The target is the arsenical resistance operon repressor from Bacillota: MNNADLIFKALSDPIRLDILKKLYSADSVCVCELVDIFDLSQSKLSYHLKLLLSANLINKTSEGKWNFYSVNKNEISNILTYEAIKKLFL

Starting antibody Fv, with heavy (H:) and light (L:) chains each numbered sequentially: VH: EVQLVESGGGLVQPGGSLRLSCAASGFDFSLYNMNWVRQAPGKGLEWVGQIVVNYGITTTHYAESVKGRFTISRDDSKNSLYLQMNSLKTEDTAVYYCARSARYNPSIRYWGQGTTVTVSS VL: DIVMTQTPLSLSVTPGQPASISCKSSQSLLDSDGDTQLNWVLQKPGQSPQRLIYEASNRSSGVPDRFSGSGSGTDFTLKISRVEAEDVGVYYCMQGLEGFTFGQGTKLEIK

Folding the sequences together gives this model.
Amino acid sequence: MNNADLIFKALSDPIRLDILKKLYSADSVCVCELVDIFDLSQSKLSYHLKLLLSANLINKTSEGKWNFYSVNKNEISNILTYEAIKKLFL
Amino acid sequence: EVQLVESGGGLVQPGGSLRLSCAASGFDFSLYNMNWVRQAPGKGLEWVGQIVVNYGITTTHYAESVKGRFTISRDDSKNSLYLQMNSLKTEDTAVYYCARSARYNPSIRYWGQGTTVTVSS
Amino acid sequence: DIVMTQTPLSLSVTPGQPASISCKSSQSLLDSDGDTQLNWVLQKPGQSPQRLIYEASNRSSGVPDRFSGSGSGTDFTLKISRVEAEDVGVYYCMQGLEGFTFGQGTKLEIK
């Protein structure tokens, strides 16, 4: 129940849907590339990534001083039909 | 790479009409708000107007100096932006730039090379 | 309509020295999300304009860190910590709150 409201909040924003779409097609993406692609300030991007992380829709890994993000495809498949995933992220 | 290429500029008499085109490539054109910005000879930049995309519905906004005379449109199947200019005046003489907004803030991220419109007798 | 006023309109700078350009808006540029919709644009000689700064202080990708933007409300500043020859051109502030409106431009030259 509580996890459902985090998931709906995370998915109810076009910026976060676009971030998921970018991450869905890539193995992992560094935060520096996301800043450049989405043309967001680092603080605004961090806000959106925090909401996606809290909903368990993305994973974060660190390599040295760089943070990398990837989509949690198994979790998204538990929430959305394949046809929805195809329309939104593929 | 993002490319914006304007065309359709030329010489026209006051009271005449002209249609500018902008061919876009290197990005998903359907997702972005698009602008026209002009620059009169030896003068500064002046925003002409914008076409905004919201859930497949488009709305347009214009500077007061062109409202009622200019019409912005787009054709997403052709990756093209248009500016229909009617009732042209000598003060409309300028280089006209096609310009793509940033995705998530009200700024202009990419600019074309411009096309020149000259309105004179 | 929001009026954007730049000072100075012309600036001549010795290479390696700092430069500062002021921009004032006729009303606050703070939007309902708490973001300041003030941009800086550079037009180099013979080139199309390019965005330098958005939301008052965020550098565009590829803009050197010697460029910085600051300010809030109605008063804004663009600073170049050490002017280089490639920085020549006309600098415009632009509000993004209600349509777009450019300032008059500031021509920066090397002396």

All structures and binding outcomes here are computational estimates, and none has been measured.

## Trial 1: L:Asp35 and L:Asn58

Asparagine goes in place of L:Asp35, which forms a salt bridge with target Lys44, and lysine in place of L:Asn58, which grazes target Ser41. Predicted affinity falls, so the starting design remains the parent sequence, the one on which further changes are made. The variant has no reliable pose, but removing a negative charge and adding a positive one plausibly suits the surroundings of target Lys44 poorly.

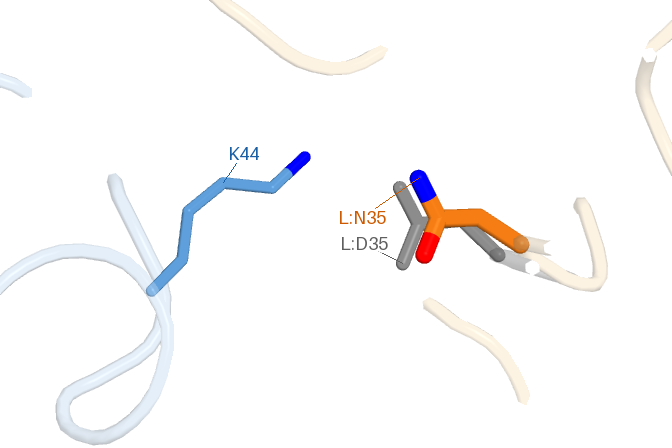
Asparagine in place of L:Asp35 near target Lys44, with the old side chain gray, the new one orange and the target blue. In every panel, a dashed line is a polar contact in that particular model; the discussion ignores those that don't recur across predictions.

## Trial 2: H:Arg103 and H:Asn105

In CDR-H3, the third heavy-chain binding loop, H:Arg103 pairs with target Asp18 and H:Asn105 hydrogen-bonds to the backbone of target Asp39. Putting asparagine and glycine in their respective places is predicted to weaken binding. The variant's placement is uncertain, though asparagine lacks the charge and glycine may loosen the loop.

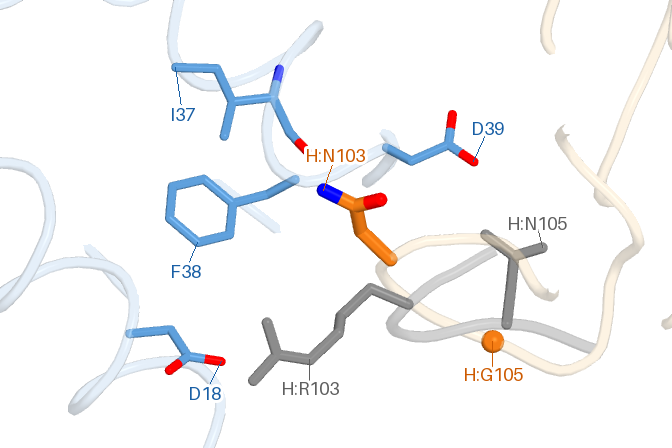
Asparagine in place of H:Arg103 and glycine in place of H:Asn105, overlaid on the parent pose with target Asp18, Ile37, Phe38 and Asp39.

## Trial 3: H:Arg103 and L:Tyr54

This trial puts proline in place of H:Arg103, the partner of target Asp18, and glycine in place of L:Tyr54, a framework residue hydrogen-bonded to the backbone of target Leu40. Predicted affinity falls, and no dependable pose emerges. Both changes remove bonding groups, and either could also disturb the binder's backbone.

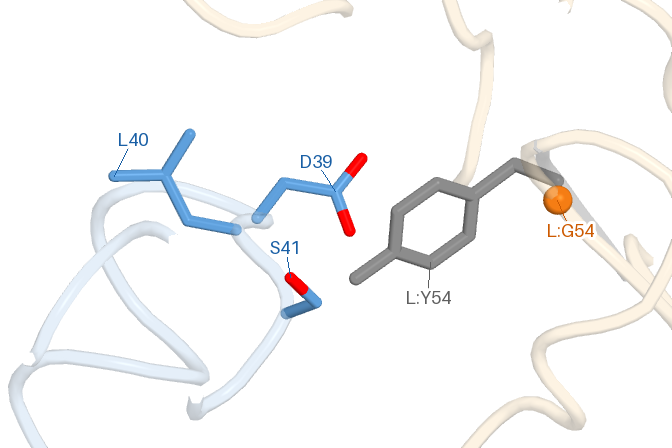
Glycine in place of L:Tyr54, with target Asp39, Leu40 and Ser41.

## Trial 4: H:Arg103 and L:Asp35

Asparagine in place of H:Arg103 comes with tryptophan in place of L:Asp35. The old residues form salt bridges with target Asp18 and Lys44, respectively. Together the changes are predicted to weaken binding. New contacts cannot be assigned, but losing charge pairing on both chains is a reasonable explanation.

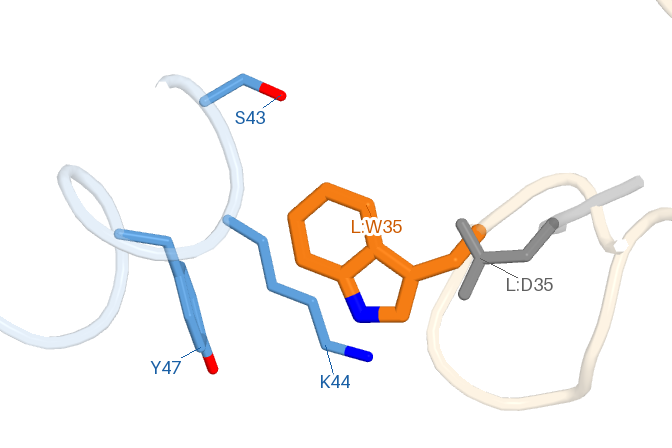
Tryptophan in place of L:Asp35, with target Ser43, Lys44 and Tyr47.

## Trial 5: H:Arg103 and L:Ser61

Here glutamate stands in place of H:Arg103, opposite target Asp18, and histidine in place of L:Ser61, which hydrogen-bonds to target Asp36. Predicted affinity falls. The pose is unresolved, so repulsion between the glutamate and target Asp18 is only an inference, and the histidine's share is unknown.

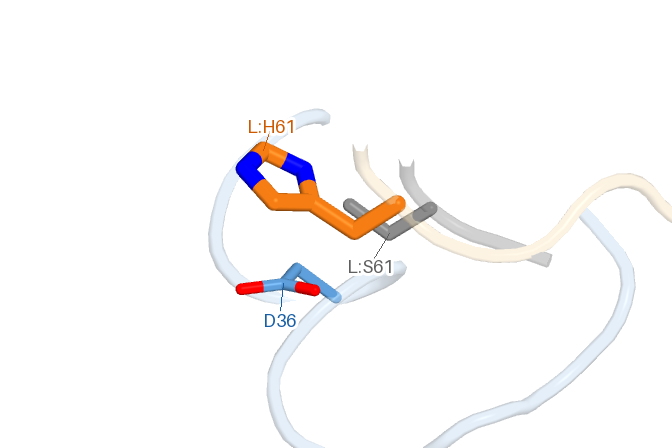
Histidine in place of L:Ser61, with target Asp36.

## Trial 6: H:Arg103 and H:Tyr104

Glutamate in place of H:Arg103 is now paired with histidine in place of H:Tyr104. Both old residues bond to target Asp18, and the tyrosine also rests against target Ile15, Phe38 and Leu40. The pair is predicted to weaken binding, leaving the parent sequence unchanged. No trustworthy pose results; beyond the charge reversal, a smaller, more polar ring may cover this hydrophobic patch less well.

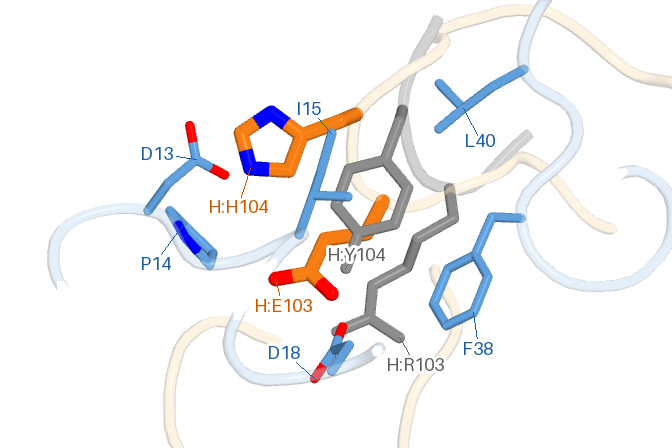
Glutamate in place of H:Arg103 and histidine in place of H:Tyr104, near target Ile15, Asp18, Phe38 and Leu40.

## Trial 7: H:Ala102 and H:Tyr104

Serine goes in place of H:Ala102, which brushes target Asp39, and tryptophan in place of H:Tyr104 on the hydrophobic patch. Predicted affinity rises sharply, and this variant becomes the parent sequence.

H:Trp104 lies against target Ile15, Asp18 and Phe38 and hydrogen-bonds to that aspartate, while H:Ser102 only skims target Phe38 and Asp39. Hydrogen bonds appear from H:Tyr32 and H:Arg109 to the target backbone at Ile37 and Asp36, respectively, and from H:Asn105 to target Asp39; those from L:Tyr54 and L:Ser61 disappear. The larger ring may seat the loop better while still offering a hydrogen-bond donor, but neither change can be credited alone.

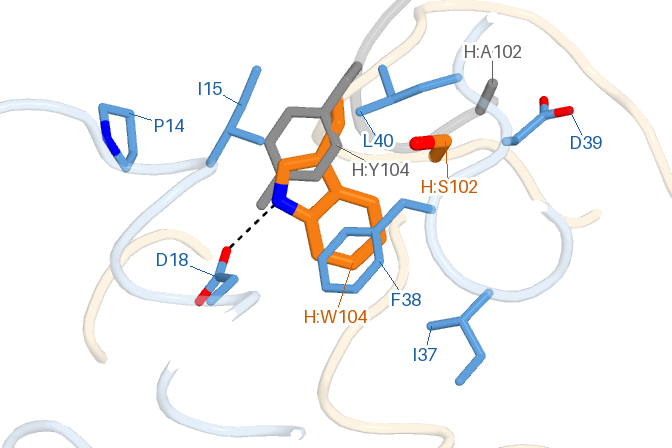
Serine in place of H:Ala102 and tryptophan in place of H:Tyr104, near target Ile15, Asp18, Phe38 and Asp39.

## Trial 8: H:Arg100 and H:Trp104

The changes are histidine in place of H:Arg100, in marginal contact with target Asp36, and lysine in place of H:Trp104, which covers target Ile15, Asp18 and Phe38. They are predicted to weaken binding greatly. The complex cannot be modelled with confidence. Lysine could in principle pair with the aspartate, but is probably a poor substitute for a broad ring on a hydrophobic surface.

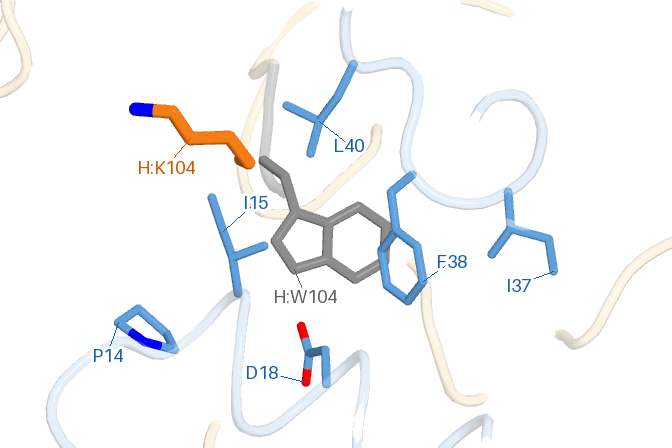
Lysine in place of H:Trp104, near target Pro14, Ile15, Asp18 and Phe38.

## Trial 9: H:Asn105 and H:Arg109

Serine goes in place of both H:Asn105, which hydrogen-bonds to target Asp39, and H:Arg109, which forms salt bridges with target Asp36 and Asp39. Predicted affinity falls steeply, with no clear pose. Short, neutral serine probably cannot span these acidic residues as arginine does.

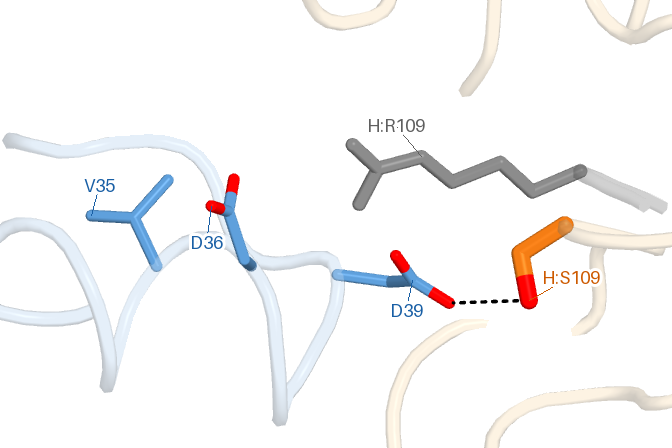
Serine in place of H:Arg109, with target Val35, Asp36 and Asp39.

## Trial 10: H:Arg103 and L:Asp35

Lysine is put in place of both H:Arg103, paired with target Asp18, and L:Asp35, paired with target Lys44. A large fall in predicted affinity follows. The geometry is uncertain, but the light-chain change reverses a charge beside a target lysine, making it the likelier cause. The heavy-chain change keeps its charge, although arginine's shape could matter too.

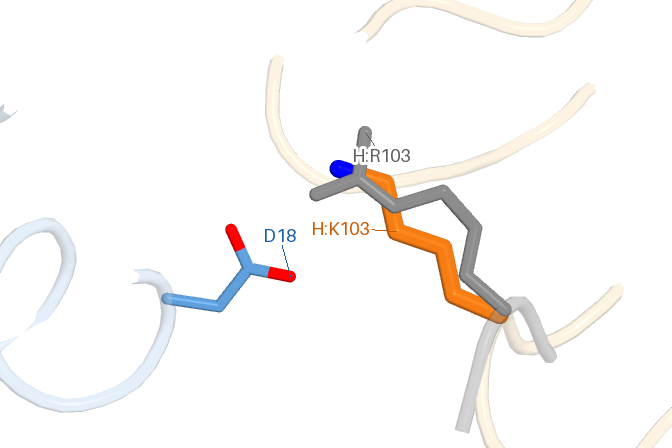
Lysine in place of H:Arg103, with target Asp18.

## Trial 11: H:Ser101 and H:Asn105

This trial places glutamate at H:Ser101, which has no consistent target contact, and histidine at H:Asn105, which bonds to the backbone and side chain of target Asp39. The combination is predicted to strengthen binding, and both changes enter the parent sequence.

H:His105 keeps the backbone bond and rests against target Asp39, while H:Glu101 finds no lasting partner. H:Ser102 gains a hydrogen bond to target Asp39, and L:Tyr54 regains its bond to target Leu40. H:Trp104 picks up target Pro14 but loses its contact with Phe38 and its hydrogen bond to Asp18, and the H:Tyr32 bond also goes. The gain may reflect a resettling of the loop around target Asp39.

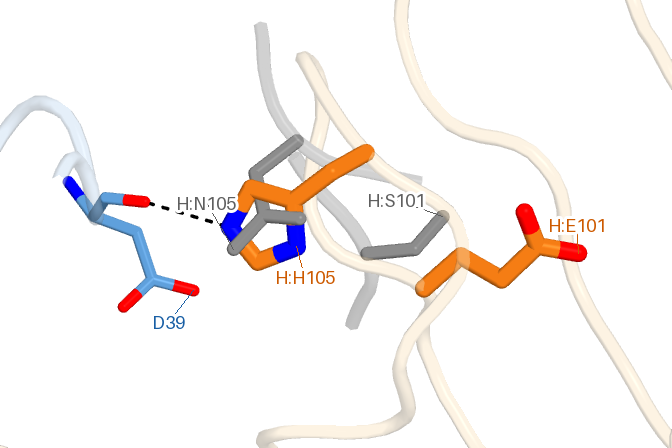
Glutamate in place of H:Ser101 and histidine in place of H:Asn105, with target Asp39.

## Trial 12: H:Ser102 and L:Tyr54

Threonine goes in place of H:Ser102, hydrogen-bonded to target Asp39, and aspartate in place of L:Tyr54, bonded to the target backbone at Leu40 and Ser41. Predicted affinity falls sharply.

H:Thr102 hardly meets target Asp39, and L:Asp54 brings a negative charge close to it. H:His105 loses its backbone bond, though L:Asn58 settles against target Ser41. Repulsion and lost hydrogen bonds probably both contribute.

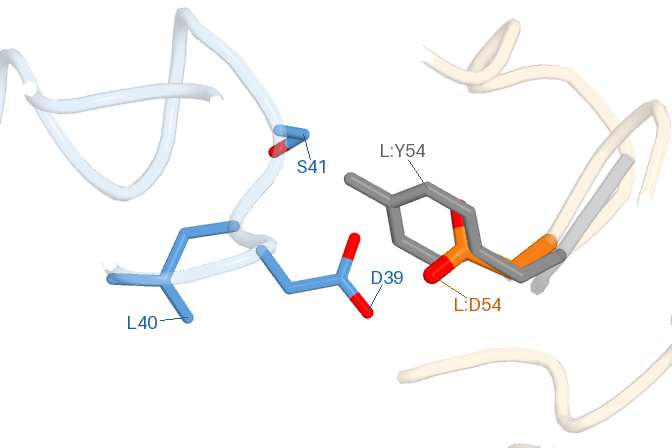
Aspartate in place of L:Tyr54, with target Asp39, Leu40 and Ser41.

## Trial 13: H:Arg103 and H:Trp104

Glutamate in place of H:Arg103, the salt-bridge partner of target Asp18, accompanies tyrosine in place of H:Trp104, which lies on target Pro14, Ile15 and Asp18. This is predicted to weaken binding substantially.

H:Glu103 sits near the like-charged target Asp18. The tyrosine hydrogen-bonds to that aspartate and contacts target Ile15 and Leu40, while H:His105 and L:Asn58 add contacts with target Asp39 and Ser41. Repulsion is a likely cause, but its cost cannot be separated from that of losing tryptophan.

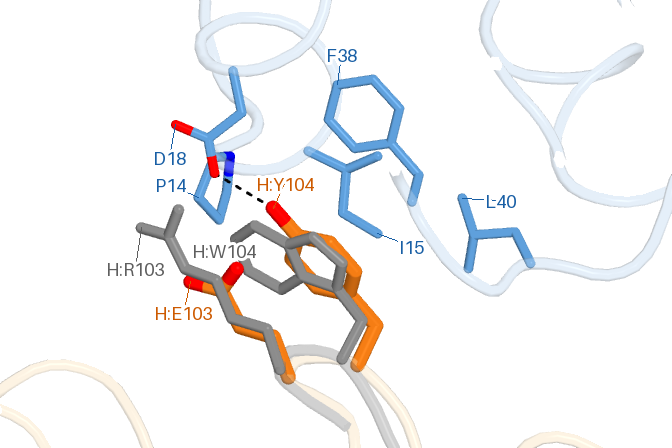
Glutamate in place of H:Arg103 and tyrosine in place of H:Trp104, near target Pro14, Ile15, Asp18 and Leu40.

## Trial 14: L:Asp35 and L:Tyr54

The light chain receives glutamate in place of L:Asp35, paired with target Lys44, and leucine in place of L:Tyr54, bonded to the backbone of target Leu40 and Ser41. Predicted affinity falls by a wide margin.

L:Glu35 preserves the salt bridge and lies along the lysine, whereas L:Leu54 merely grazes target Asp39. This points to the missing tyrosine as the likelier problem, since a leucine side chain cannot hydrogen-bond.

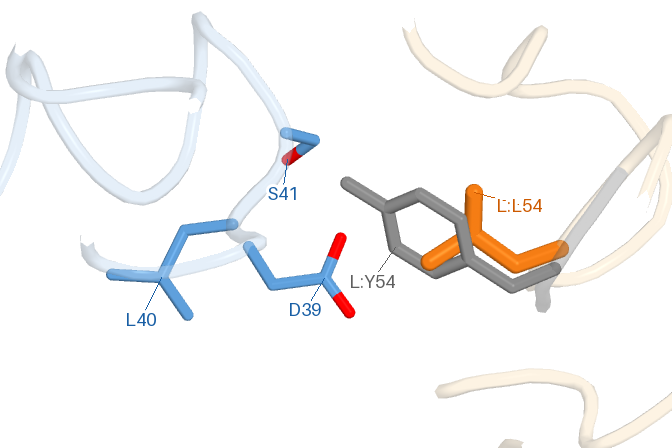
Leucine in place of L:Tyr54, with target Asp39, Leu40 and Ser41.

## Trial 15: H:Ser102 and H:Arg109

Asparagine stands in place of H:Ser102, which bonds to target Asp39, and tyrosine in place of H:Arg109, which engages target Asp36 and Asp39. These changes are predicted to weaken binding greatly.

H:Asn102 still hydrogen-bonds to target Asp39 and presses against it, but H:Tyr109 scarcely reaches that residue. Losing arginine's salt bridges and its bond to the backbone of target Asp36 is the most plausible explanation.

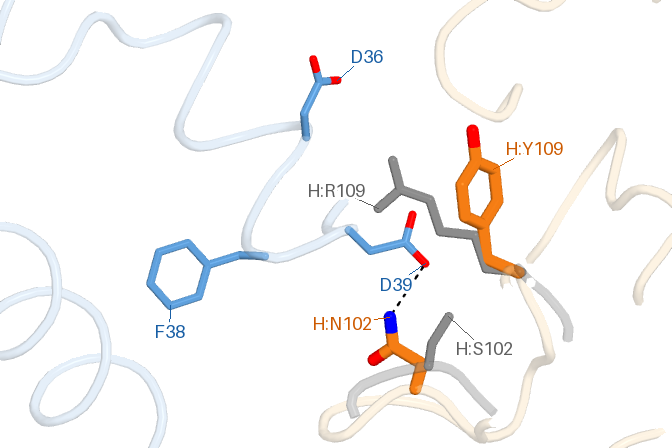
Asparagine in place of H:Ser102 and tyrosine in place of H:Arg109, with target Asp36, Phe38 and Asp39.

## Trial 16: H:Thr58 and L:Asp33

Isoleucine goes in place of H:Thr58 in CDR-H2, and lysine in place of L:Asp33 in CDR-L1. Neither old residue touches the target consistently. Predicted affinity rises, and the variant becomes the parent sequence. The new residues also lack stable target partners, so the contacts do not explain the gain.

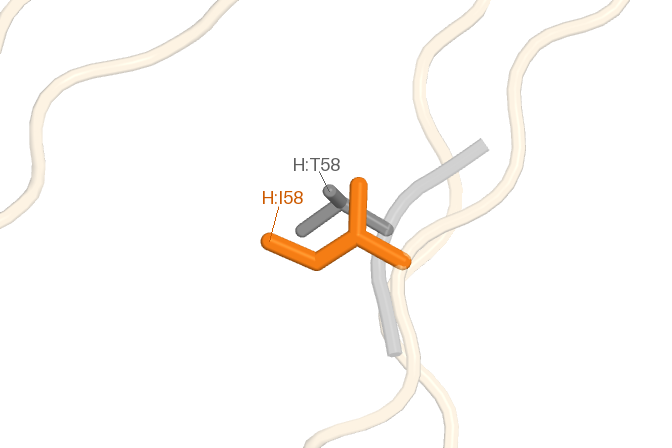
Isoleucine in place of H:Thr58, with no target residue near enough to show.

## Trial 17: H:Ser102 and L:Asn58

Glycine in place of H:Ser102, hydrogen-bonded to target Asp39, is combined with arginine in place of L:Asn58, which brushes target Ser41. Predicted affinity falls steeply.

H:Gly102 loses regular contact with the target, and H:Arg109 no longer lies snugly against target Asp39. L:Arg58 now leans on target Ser41 and H:Trp104 on target Leu40. The missing hydroxyl and a more flexible loop may outweigh these additions, though the new arginine could carry its own cost.

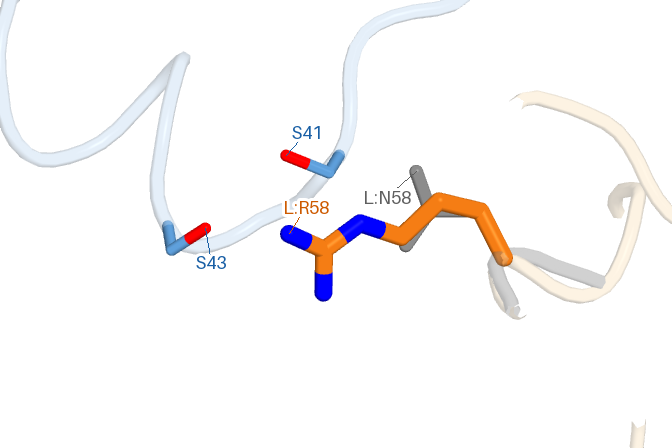
Arginine in place of L:Asn58, with target Ser41 and Ser43.

## Trial 18: H:Trp104 and H:Arg109

Histidine goes in place of H:Trp104, which covers target Pro14, Ile15 and Asp18, and valine in place of H:Arg109, the partner of target Asp36 and Asp39. The pair is predicted to weaken binding severely.

H:His104 still meets target Pro14 and Ile15 and hydrogen-bonds to Asp18, but H:Val109 makes only glancing contact with target Asp39. The lost salt bridges probably matter, as in trials 9 and 15, and the smaller ring may add to the cost.

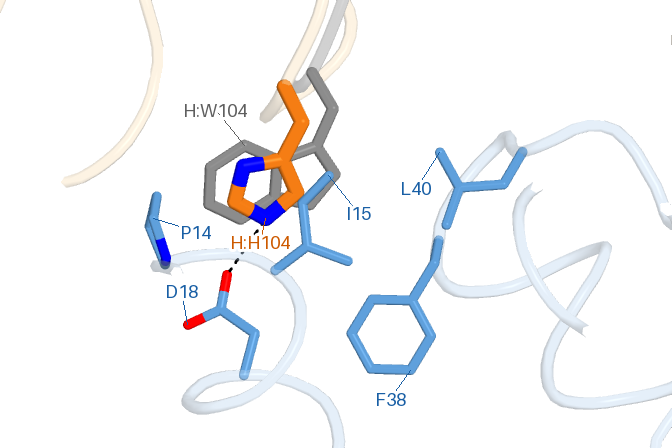
Histidine in place of H:Trp104, near target Pro14, Ile15 and Asp18.

## What the predictions favor

The best design is the parent sequence from trial 16: VH: EVQLVESGGGLVQPGGSLRLSCAASGFDFSLYNMNWVRQAPGKGLEWVGQIVVNYGIITTHYAESVKGRFTISRDDSKNSLYLQMNSLKTEDTAVYYCARESRWHPSIRYWGQGTTVTVSS VL: DIVMTQTPLSLSVTPGQPASISCKSSQSLLDSKGDTQLNWVLQKPGQSPQRLIYEASNRSSGVPDRFSGSGSGTDFTLKISRVEAEDVGVYYCMQGLEGFTFGQGTKLEIK

It carries H:Ile58, H:Glu101, H:Ser102, H:Trp104, H:His105 and L:Lys33. Its predicted affinity is far above that of the starting design, and its interface is modelled with moderate confidence.

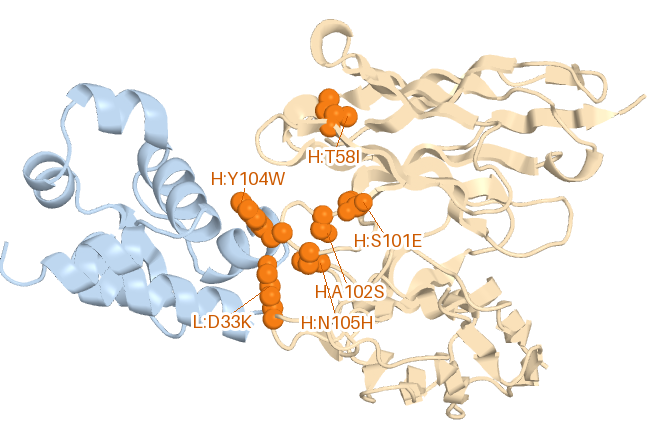
The whole final complex, with the target pale blue, the binder pale orange and side chains that differ from the start as orange spheres.

Because changes always come in pairs, preferences at single positions are inferences. Around target Asp36 and Asp39, the predictions favor positive charge and hydrogen-bond donors: H:Arg109 and L:Arg51 supply salt bridges, supported by H:Ser102, H:His105 and L:Ser61. They also favor a large aromatic residue, H:Trp104, over target Pro14 and Ile15; the hydroxyl of L:Tyr54 at the backbone of target Leu40 and Ser41; and the acidic L:Asp35 and L:Glu55 beside target Lys44. H:Arg103 seems worth keeping, since predicted affinity falls in every trial that replaces it, although its salt bridge to target Asp18 is not among the final model's contacts.

The predictions argue against acids beside target Asp18 or Asp39, against removing or reversing the charge facing target Lys44, and against giving up H:Arg109, H:Trp104 or L:Tyr54.